# A nanobody against the lipoprotein TssJ

TssJ is an outer-membrane lipoprotein of the bacterial type VI secretion system. The site in this run combined a helical patch, a stretch of β-sheet and the neighbouring loops.

Target sequence: MLPTSLIKTMRWLMPFIAISLTGCGVAQSVTDGTKSAFNSVFYKKIKILHLDFTARETLNIDARENNPLSEPVVVRVYQLKDRKIFDKTVYMQLLQDDSSILKDDMLASRDVVVKPGGDASLDMPMEEAAQFVAVVGLFRHPDEVNSTWKQVIKRSDLDPDKPRTLEAGENHLTLQPLKDN

Starting nanobody: QVQLVESGGGLVQAGGSLRLSCAASGRTLRNYTVGWFRQAPGKEREFVAAINLIIGSTYYADSVKGRFTISRDNAKNTVYLQMNSLKPEDTAVYYCAAGLLLYRGSFDEDKYDYWGQGTQVTVSS

The two are predicted to dock like this:
Amino acid sequence: MLPTSLIKTMRWLMPFIAISLTGCGVAQSVTDGTKSAFNSVFYKKIKILHLDFTARETLNIDARENNPLSEPVVVRVYQLKDRKIFDKTVYMQLLQDDSSILKDDMLASRDVVVKPGGDASLDMPMEEAAQFVAVVGLFRHPDEVNSTWKQVIKRSDLDPDKPRTLEAGENHLTLQPLKDN
Amino acid sequence: QVQLVESGGGLVQAGGSLRLSCAASGRTLRNYTVGWFRQAPGKEREFVAAINLIIGSTYYADSVKGRFTISRDNAKNTVYLQMNSLKPEDTAVYYCAAGLLLYRGSFDEDKYDYWGQGTQVTVSS
Repeated sequence: MLPTSLIKTMRWLMPFIAISLTGCGVAQSVTDGTKSAFNSVFYKKIKILHLDFTARETLNIDARENNPLSEPVVVRVYQLKDRKIFDKTVYMQLLQDDSSILKDDMLASRDVVVKPGGDASLDMPMEEAAQFVAVVGLFRHPDEVNSTWKQVIKRSDLDPDKPRTLEAGENHLTLQPLKDN
Repeated sequence: QVQLVESGGGLVQAGGSLRLSCAASGRTLRNYTVGWFRQAPGKEREFVAAINLIIGSTYYADSVKGRFTISRDNAKNTVYLQMNSLKPEDTAVYYCAAGLLLYRGSFDEDKYDYWGQGTQVTVSS
């Protein structure tokens, strides 16, 4: 036979337990532990994002011109929280206002110039919240049919011991496959 | 859209100086080359100077090299043309233009996507 004081205590504790469950201690601990375990399972620790770039001799041309000349290409690298807006963004929109279009997703950006037949490297701090690395070639006349003016690398595919290389061509970027396996 | 507005034109005596401004609105010039062109009465429009705003490289027509200097103020989204030692043959309407990443093509007016309305520069003898 349950005493009436236990029933009153349980009714009083129910609001108190609800307040305690919304309190910081238990919710923080569970949330923090879940985030920590998630990060440990999916990502190698990366403090510095390193990318290599190489370019063809025929680089950044407009084949519609009578005498298309190779030009340097600017490669713009973004660190993003989410790729959905970037994937849907068309070339001219990105050129016009990448900060506004990507404002909610963009954590960092960096430019590098790649010359015809040349090489370049990029080092930048790796943002903890970054889930994707987006790479854009600022081509004069990009391959918009196949959208190869841009490339996206998942954070989970990055390995600090196996930096990725992108090749720039006439109007496109190619993410080179990993050499070592 | 990039909108370009020139200012700073006027009348000046030979040997004098003027500074032209090209203020851009609507979008940043971050990804653009800005060029200055000029057209004298009865002549074709000709290249004067350009600056690539990503890398900061500058280009000049031989007729103005050493007398004109192109520069920028990124905070104001503005490009300047400082014109020194002006000659009567510098008399023209001066236009600024913006085009995407023009290195070797910076002298070719057909490569520029956006144009200002022009500002008159008159150099008296």

Numbering runs sequentially along each chain, not by an antibody scheme. All structures and changes in binding were computed, and none was measured in the lab. A script chose the mutations, applying each set to the working design, the best found up to that point.

## The helical patch and its flanks

The N31Y/L102D mutant was predicted to bind far less avidly than the starting design. Asn31, in the nanobody's CDR1, had hydrogen-bonded to the target's Arg76 and Leu95 backbone, while Leu102 in CDR3 only grazed target Arg140. No reliable pose emerged. Tyrosine may have been too large for the asparagine's niche, though the aspartate could also have contributed.

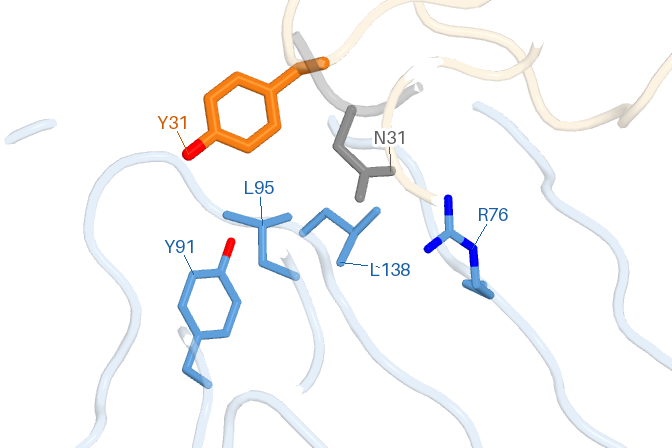
N31Y beside target Arg76, Tyr91, Leu95 and Leu138, with the old side chain gray, the new one orange and the target blue. Throughout, dashed lines are the polar contacts of just the one model drawn; the text counts only contacts that most of the models share.

With L100Y/K111Y, both in CDR3, predicted affinity decreased. Leu100 had rested on target Leu95, whereas the tyrosine lay against Met92 and Gln96. Replacing the nanobody's Lys111 removed a salt bridge to target Glu65, and its Leu101 also left target Leu138. Larger rings apparently did not make up for these losses.

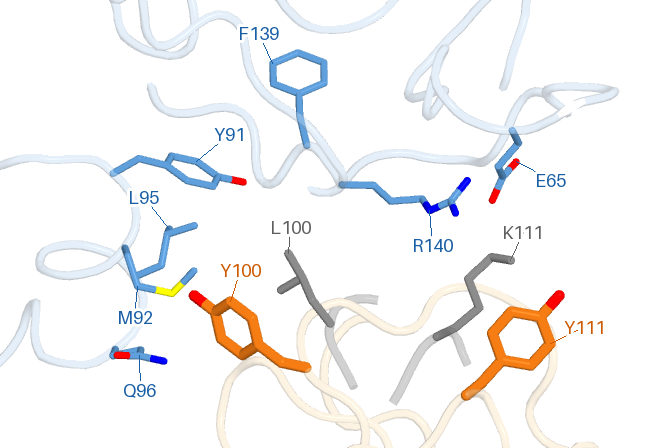
L100Y/K111Y with target Glu65, Met92, Leu95 and Gln96.

I55W/L102W was modelled as affinity-reducing. Ile55 in CDR2 and Leu102 had only brushed the target's Val113 and Arg140, respectively. The mutant could not be placed with confidence, so light contact may not have meant room for tryptophan.

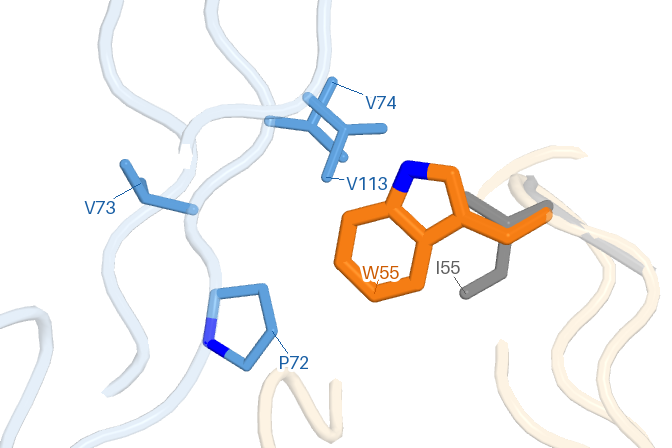
I55W, laid onto the earlier pose, near target Pro72, Val74 and Val113.

The predicted outcome for R30S/N31D/Y103V was a large loss, with no dependable pose. The nanobody's Arg30 had paired with target Asp98, and its Tyr103, in CDR3, had covered target Glu71 and Pro72. Exchanging a positive charge for a negative one near Asp98 probably hurt, but the ring was removed at the same time.

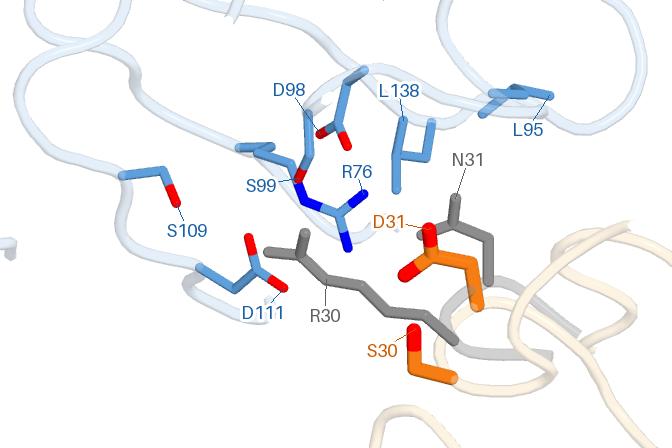
R30S and N31D, laid onto the earlier pose, near target Arg76, Leu95 and Asp98.

L101R/Y103V was flagged for a large predicted drop in affinity. The nanobody's Leu101 had lain against target Leu138, a poor partner for a charged group, and valine offered Glu71 and Pro72 less surface than tyrosine. Either change might explain why no convincing complex formed.

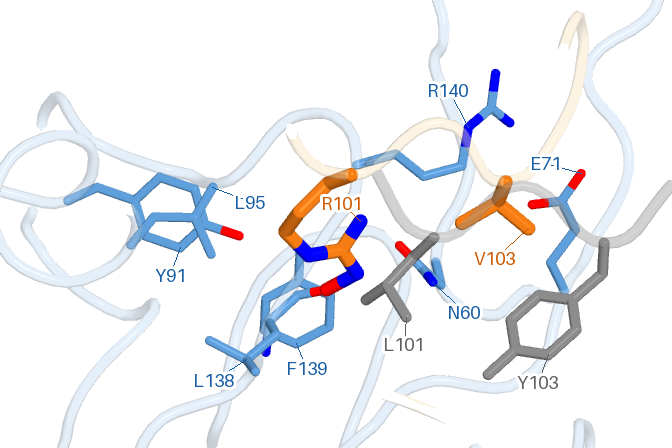
L101R/Y103V with target Glu71, Leu95, Leu138 and Arg140.

## Pro72 and the charged rim

The I54V/Y103M/K111N mutant was expected to bind about as well as the working design, which stayed unchanged. The pose shifted, but Val54 in CDR2 kept the isoleucine's contact with target Val74, and methionine covered target Glu71 and Pro72 as tyrosine had. Asn111 found no stable partner, suggesting that the salt bridge to target Glu65 was dispensable.

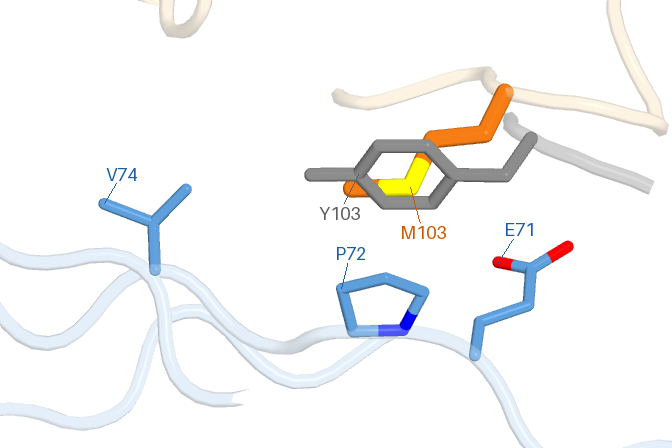
Y103M with target Glu71, Pro72 and Val74.

For R27M/Y103F, computed affinity fell. Arg27 in CDR1 had leaned on target Gln96; methionine hardly reached it, and the nanobody's Thr28 moved in. Phe103 kept target Pro72, added Val74 and traded packing on Glu71 for a backbone hydrogen bond. These exchanges did not clearly explain the loss.

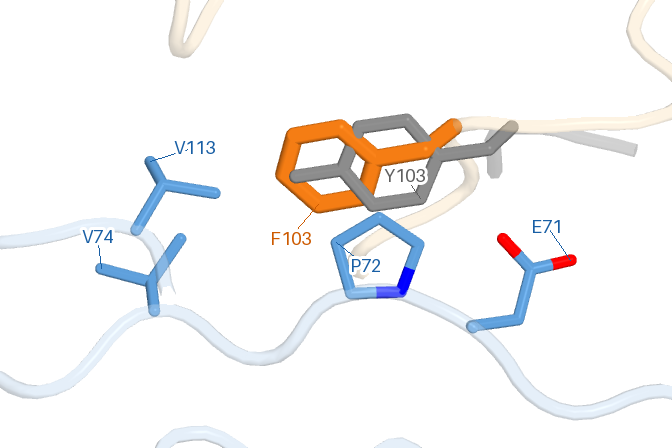
Y103F with target Glu71, Pro72 and Val74.

R30N/K111W was classed as strongly affinity-reducing in the prediction and gave no trustworthy pose. It removed the nanobody's salt bridges to target Asp98 and Glu65. Since Lys111 had already been replaced without net cost, the loss of Arg30 or the bulk of tryptophan seemed the likelier cause.

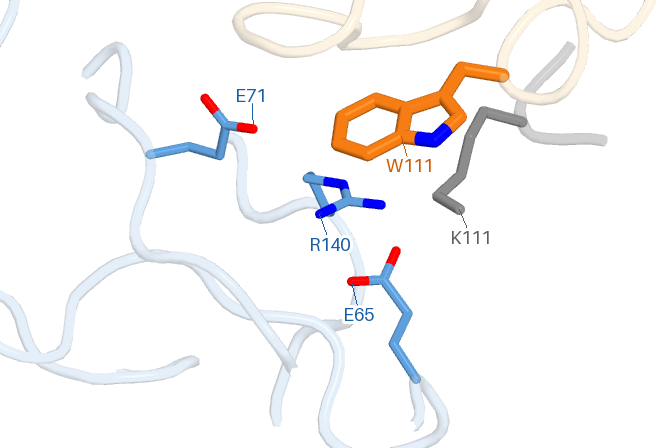
K111W near target Glu65, Glu71 and Arg140.

Against the working design, Y103F/K111G came out as a predicted loss. Phenylalanine held target Pro72 but no longer covered Glu71, and glycine gave up the link to Glu65. The missing hydroxyl alone was an incomplete explanation, because methionine had been tolerated without one.

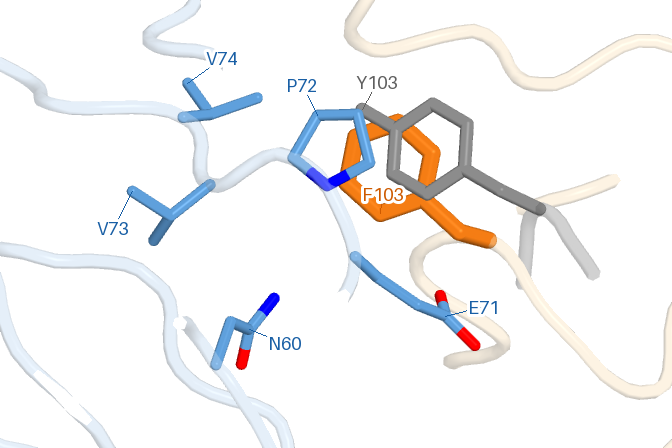
Y103F near target Glu71, Pro72 and Val74.

R27S/R30V was marked as a likely loss of affinity. Ser27 still met target Gln96, but Val30 only skimmed Leu95, abandoning the arginine's packing on Arg76 and salt bridge to Asp98. The nanobody's Tyr103 gained target Val74, apparently too little to compensate.

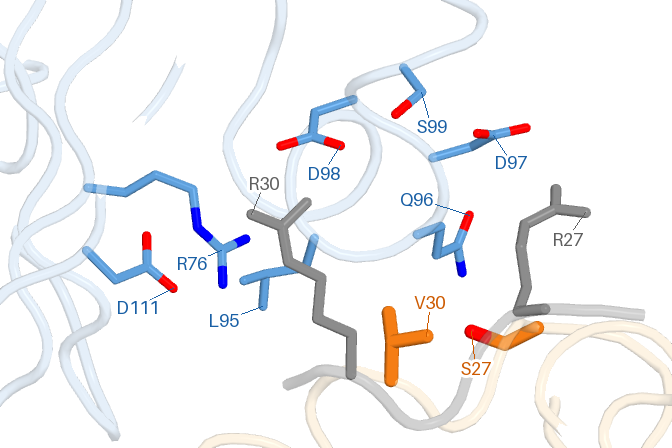
R27S/R30V with target Arg76, Leu95, Gln96 and Asp98.

## The Val74 strand and Leu138 loop

The R27V/Y103D/Y114V mutant was predicted to bind more avidly and became the working design. Val27 loosened the contact with target Gln96. Asp103 kept target Pro72 and made a backbone hydrogen bond to Glu71, despite their like charges. CDR3 position 114 had no persistent target contact before or after. Elsewhere, the nanobody's Ile55 reached target Val74 and its Leu100 backbone bonded to Arg140. The gain may have come from this resettling, but no single mutation could be credited.

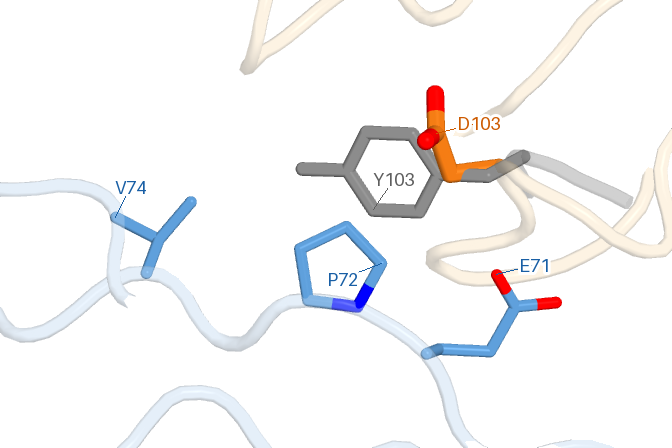
Y103D with target Glu71, Pro72 and Val74.

With N52S/D103Y, predicted affinity increased, and both mutations were carried forward. The restored tyrosine removed the like-charge pairing and reached further than it had originally, packing on the target's Glu71, Pro72, Val73, Val74 and Arg140 and hydrogen-bonding to the Val74 and Leu138 backbones. The nanobody's Arg30 gained a salt bridge to target Asp111, and both Arg30 and Asn31 engaged Arg76. The recent Ile55 and Leu100 contacts lapsed, as did Asn31's packing on target Leu95. Neither asparagine nor serine at CDR2 position 52 held the target, so any effect there was presumably indirect.

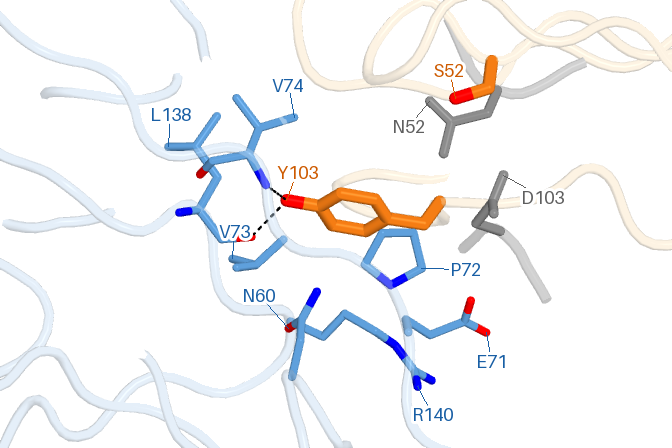
N52S/D103Y with target Glu71, Pro72, Val74, Leu138 and Arg140.

V27F/I55M/L101S was computed to be affinity-reducing. Leu101 had by then nestled among the target's Tyr91, Leu95, Leu138 and Arg140, whereas serine merely brushed Glu71 and Arg140. Phe27 stayed on target Gln96, but Met55 let go of Val113. The pose shifted, costing the nanobody's Arg30 its contacts with target Arg76 and Asp111. Vacating the hydrophobic patch was a plausible cause.

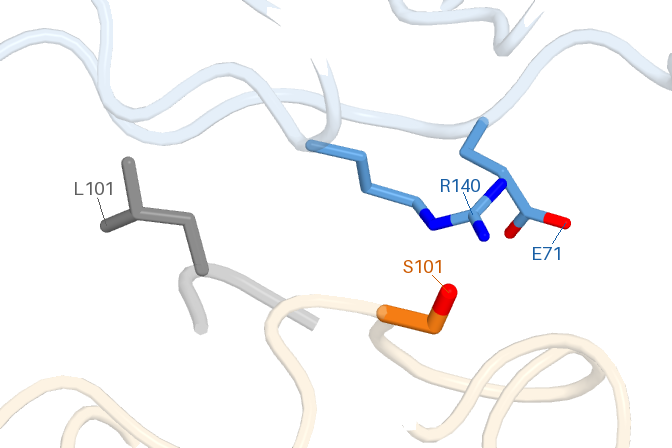
L101S near target Glu71 and Arg140, with the old binder laid onto the new pose.

The modelled outcome for V27H/Y103V was a loss. Histidine had less contact with target Gln96 than valine, and Val103 retained only target Pro72. A short, nonpolar side chain could not reproduce the tyrosine's reach or hydrogen bonds, which probably accounted for much of the decline.

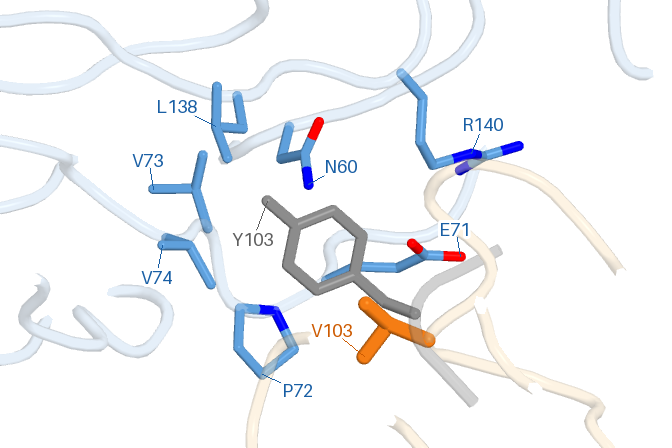
Y103V with target Pro72, Val74, Leu138 and Arg140.

N31G/Y103R was flagged for a severe predicted loss and had no credible pose. Glycine removed the side chain that bonded to target Arg76 and Leu95, while arginine put a positive charge where the ring had lain against target Arg140. Both changes were plausible causes.

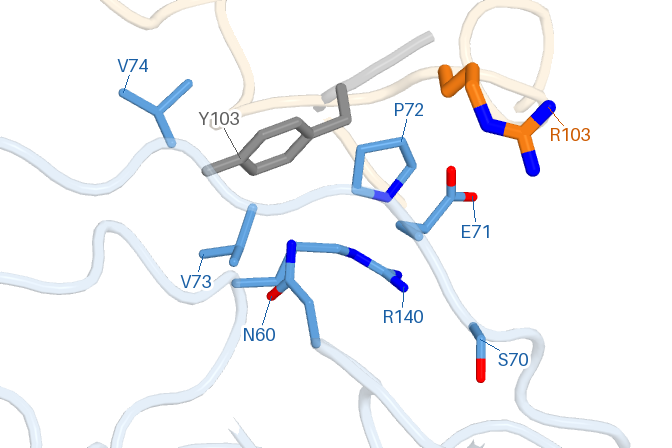
Y103R near target Glu71, Pro72, Val74 and Arg140.

## Gln96, Val113 and Glu71

The V27R/I55P mutant was expected to bind more avidly and replaced the working design. Arginine packed on target Gln96, as valine had, while proline made lighter contact with Val113 than isoleucine. The nanobody's Ile54 moved from target Val74 onto Pro72 and Val113, and its Arg104 packed against Glu71. Proline may have reshaped CDR2 favorably, but its effect was not separated from the arginine's.

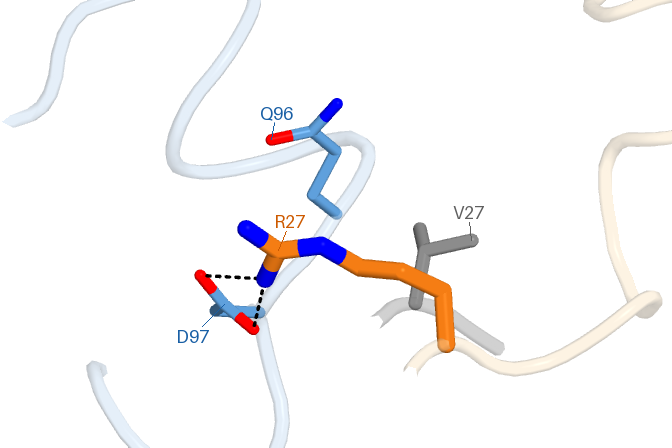
V27R beside target Gln96 and Asp97.

For L100V/R104N, predicted affinity matched the working design, and neither mutation was kept. Val100 held target Leu95 but lost Met92, and Asn104 replaced the salt bridge to target Glu71 with a hydrogen bond. Smaller side chains of related character seemed sufficient here.

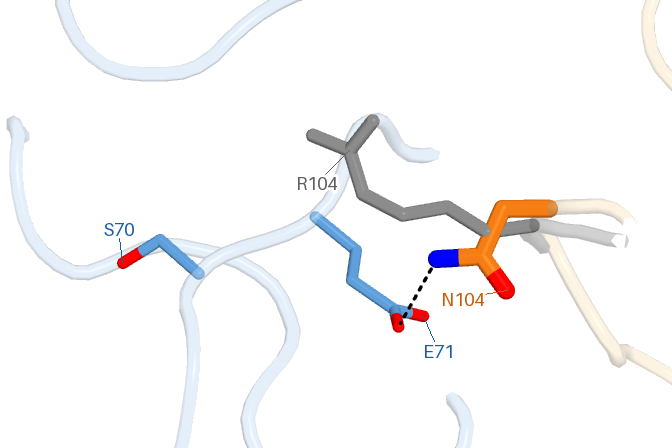
R104N beside target Ser70 and Glu71.

## The complex and the TssJ surface

The best design was the one produced by V27R/I55P. It differed from the start by N52S/I55P/Y114V, had a confidently modelled interface and was predicted to bind far better.

Final nanobody: QVQLVESGGGLVQAGGSLRLSCAASGRTLRNYTVGWFRQAPGKEREFVAAISLIPGSTYYADSVKGRFTISRDNAKNTVYLQMNSLKPEDTAVYYCAAGLLLYRGSFDEDKYDVWGQGTQVTVSS

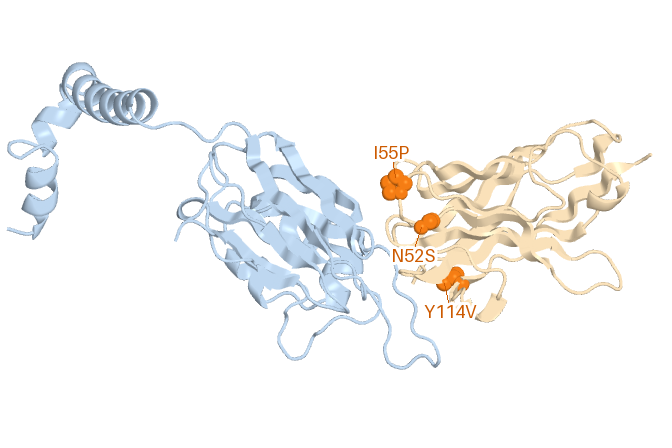
The final complex, with the target pale blue, the nanobody pale orange and the side chains that differ from the start as orange spheres.

The residues carrying the interface were all present at the start, so the lasting mutations probably helped by seating them better. Because mutations always came in groups, each positional preference remains an inference.

The predictions favor tyrosine at nanobody position 103, spanning target Glu71 to Val74 and bonding to the Val74 and Leu138 backbones, although methionine and aspartate were tolerated in earlier backgrounds. They favor leucine at 101 against the target's Tyr91, Leu95 and Leu138, and aliphatic side chains at 100 and 54 for target Leu95 and the Pro72/Val113 surface. In CDR1, they favor Arg30 for target Asp98 and Asp111, and Asn31 for target Arg76 and the Leu95 backbone. Nanobody positions 27, 104 and 111 appeared more forgiving.

The changes to avoid, on these predictions, are replacing the nanobody's Arg30 or Asn31, putting a polar or charged residue at 101, using valine, phenylalanine or arginine at 103, and adding bulky aromatics at 55, 100, 102 or 111.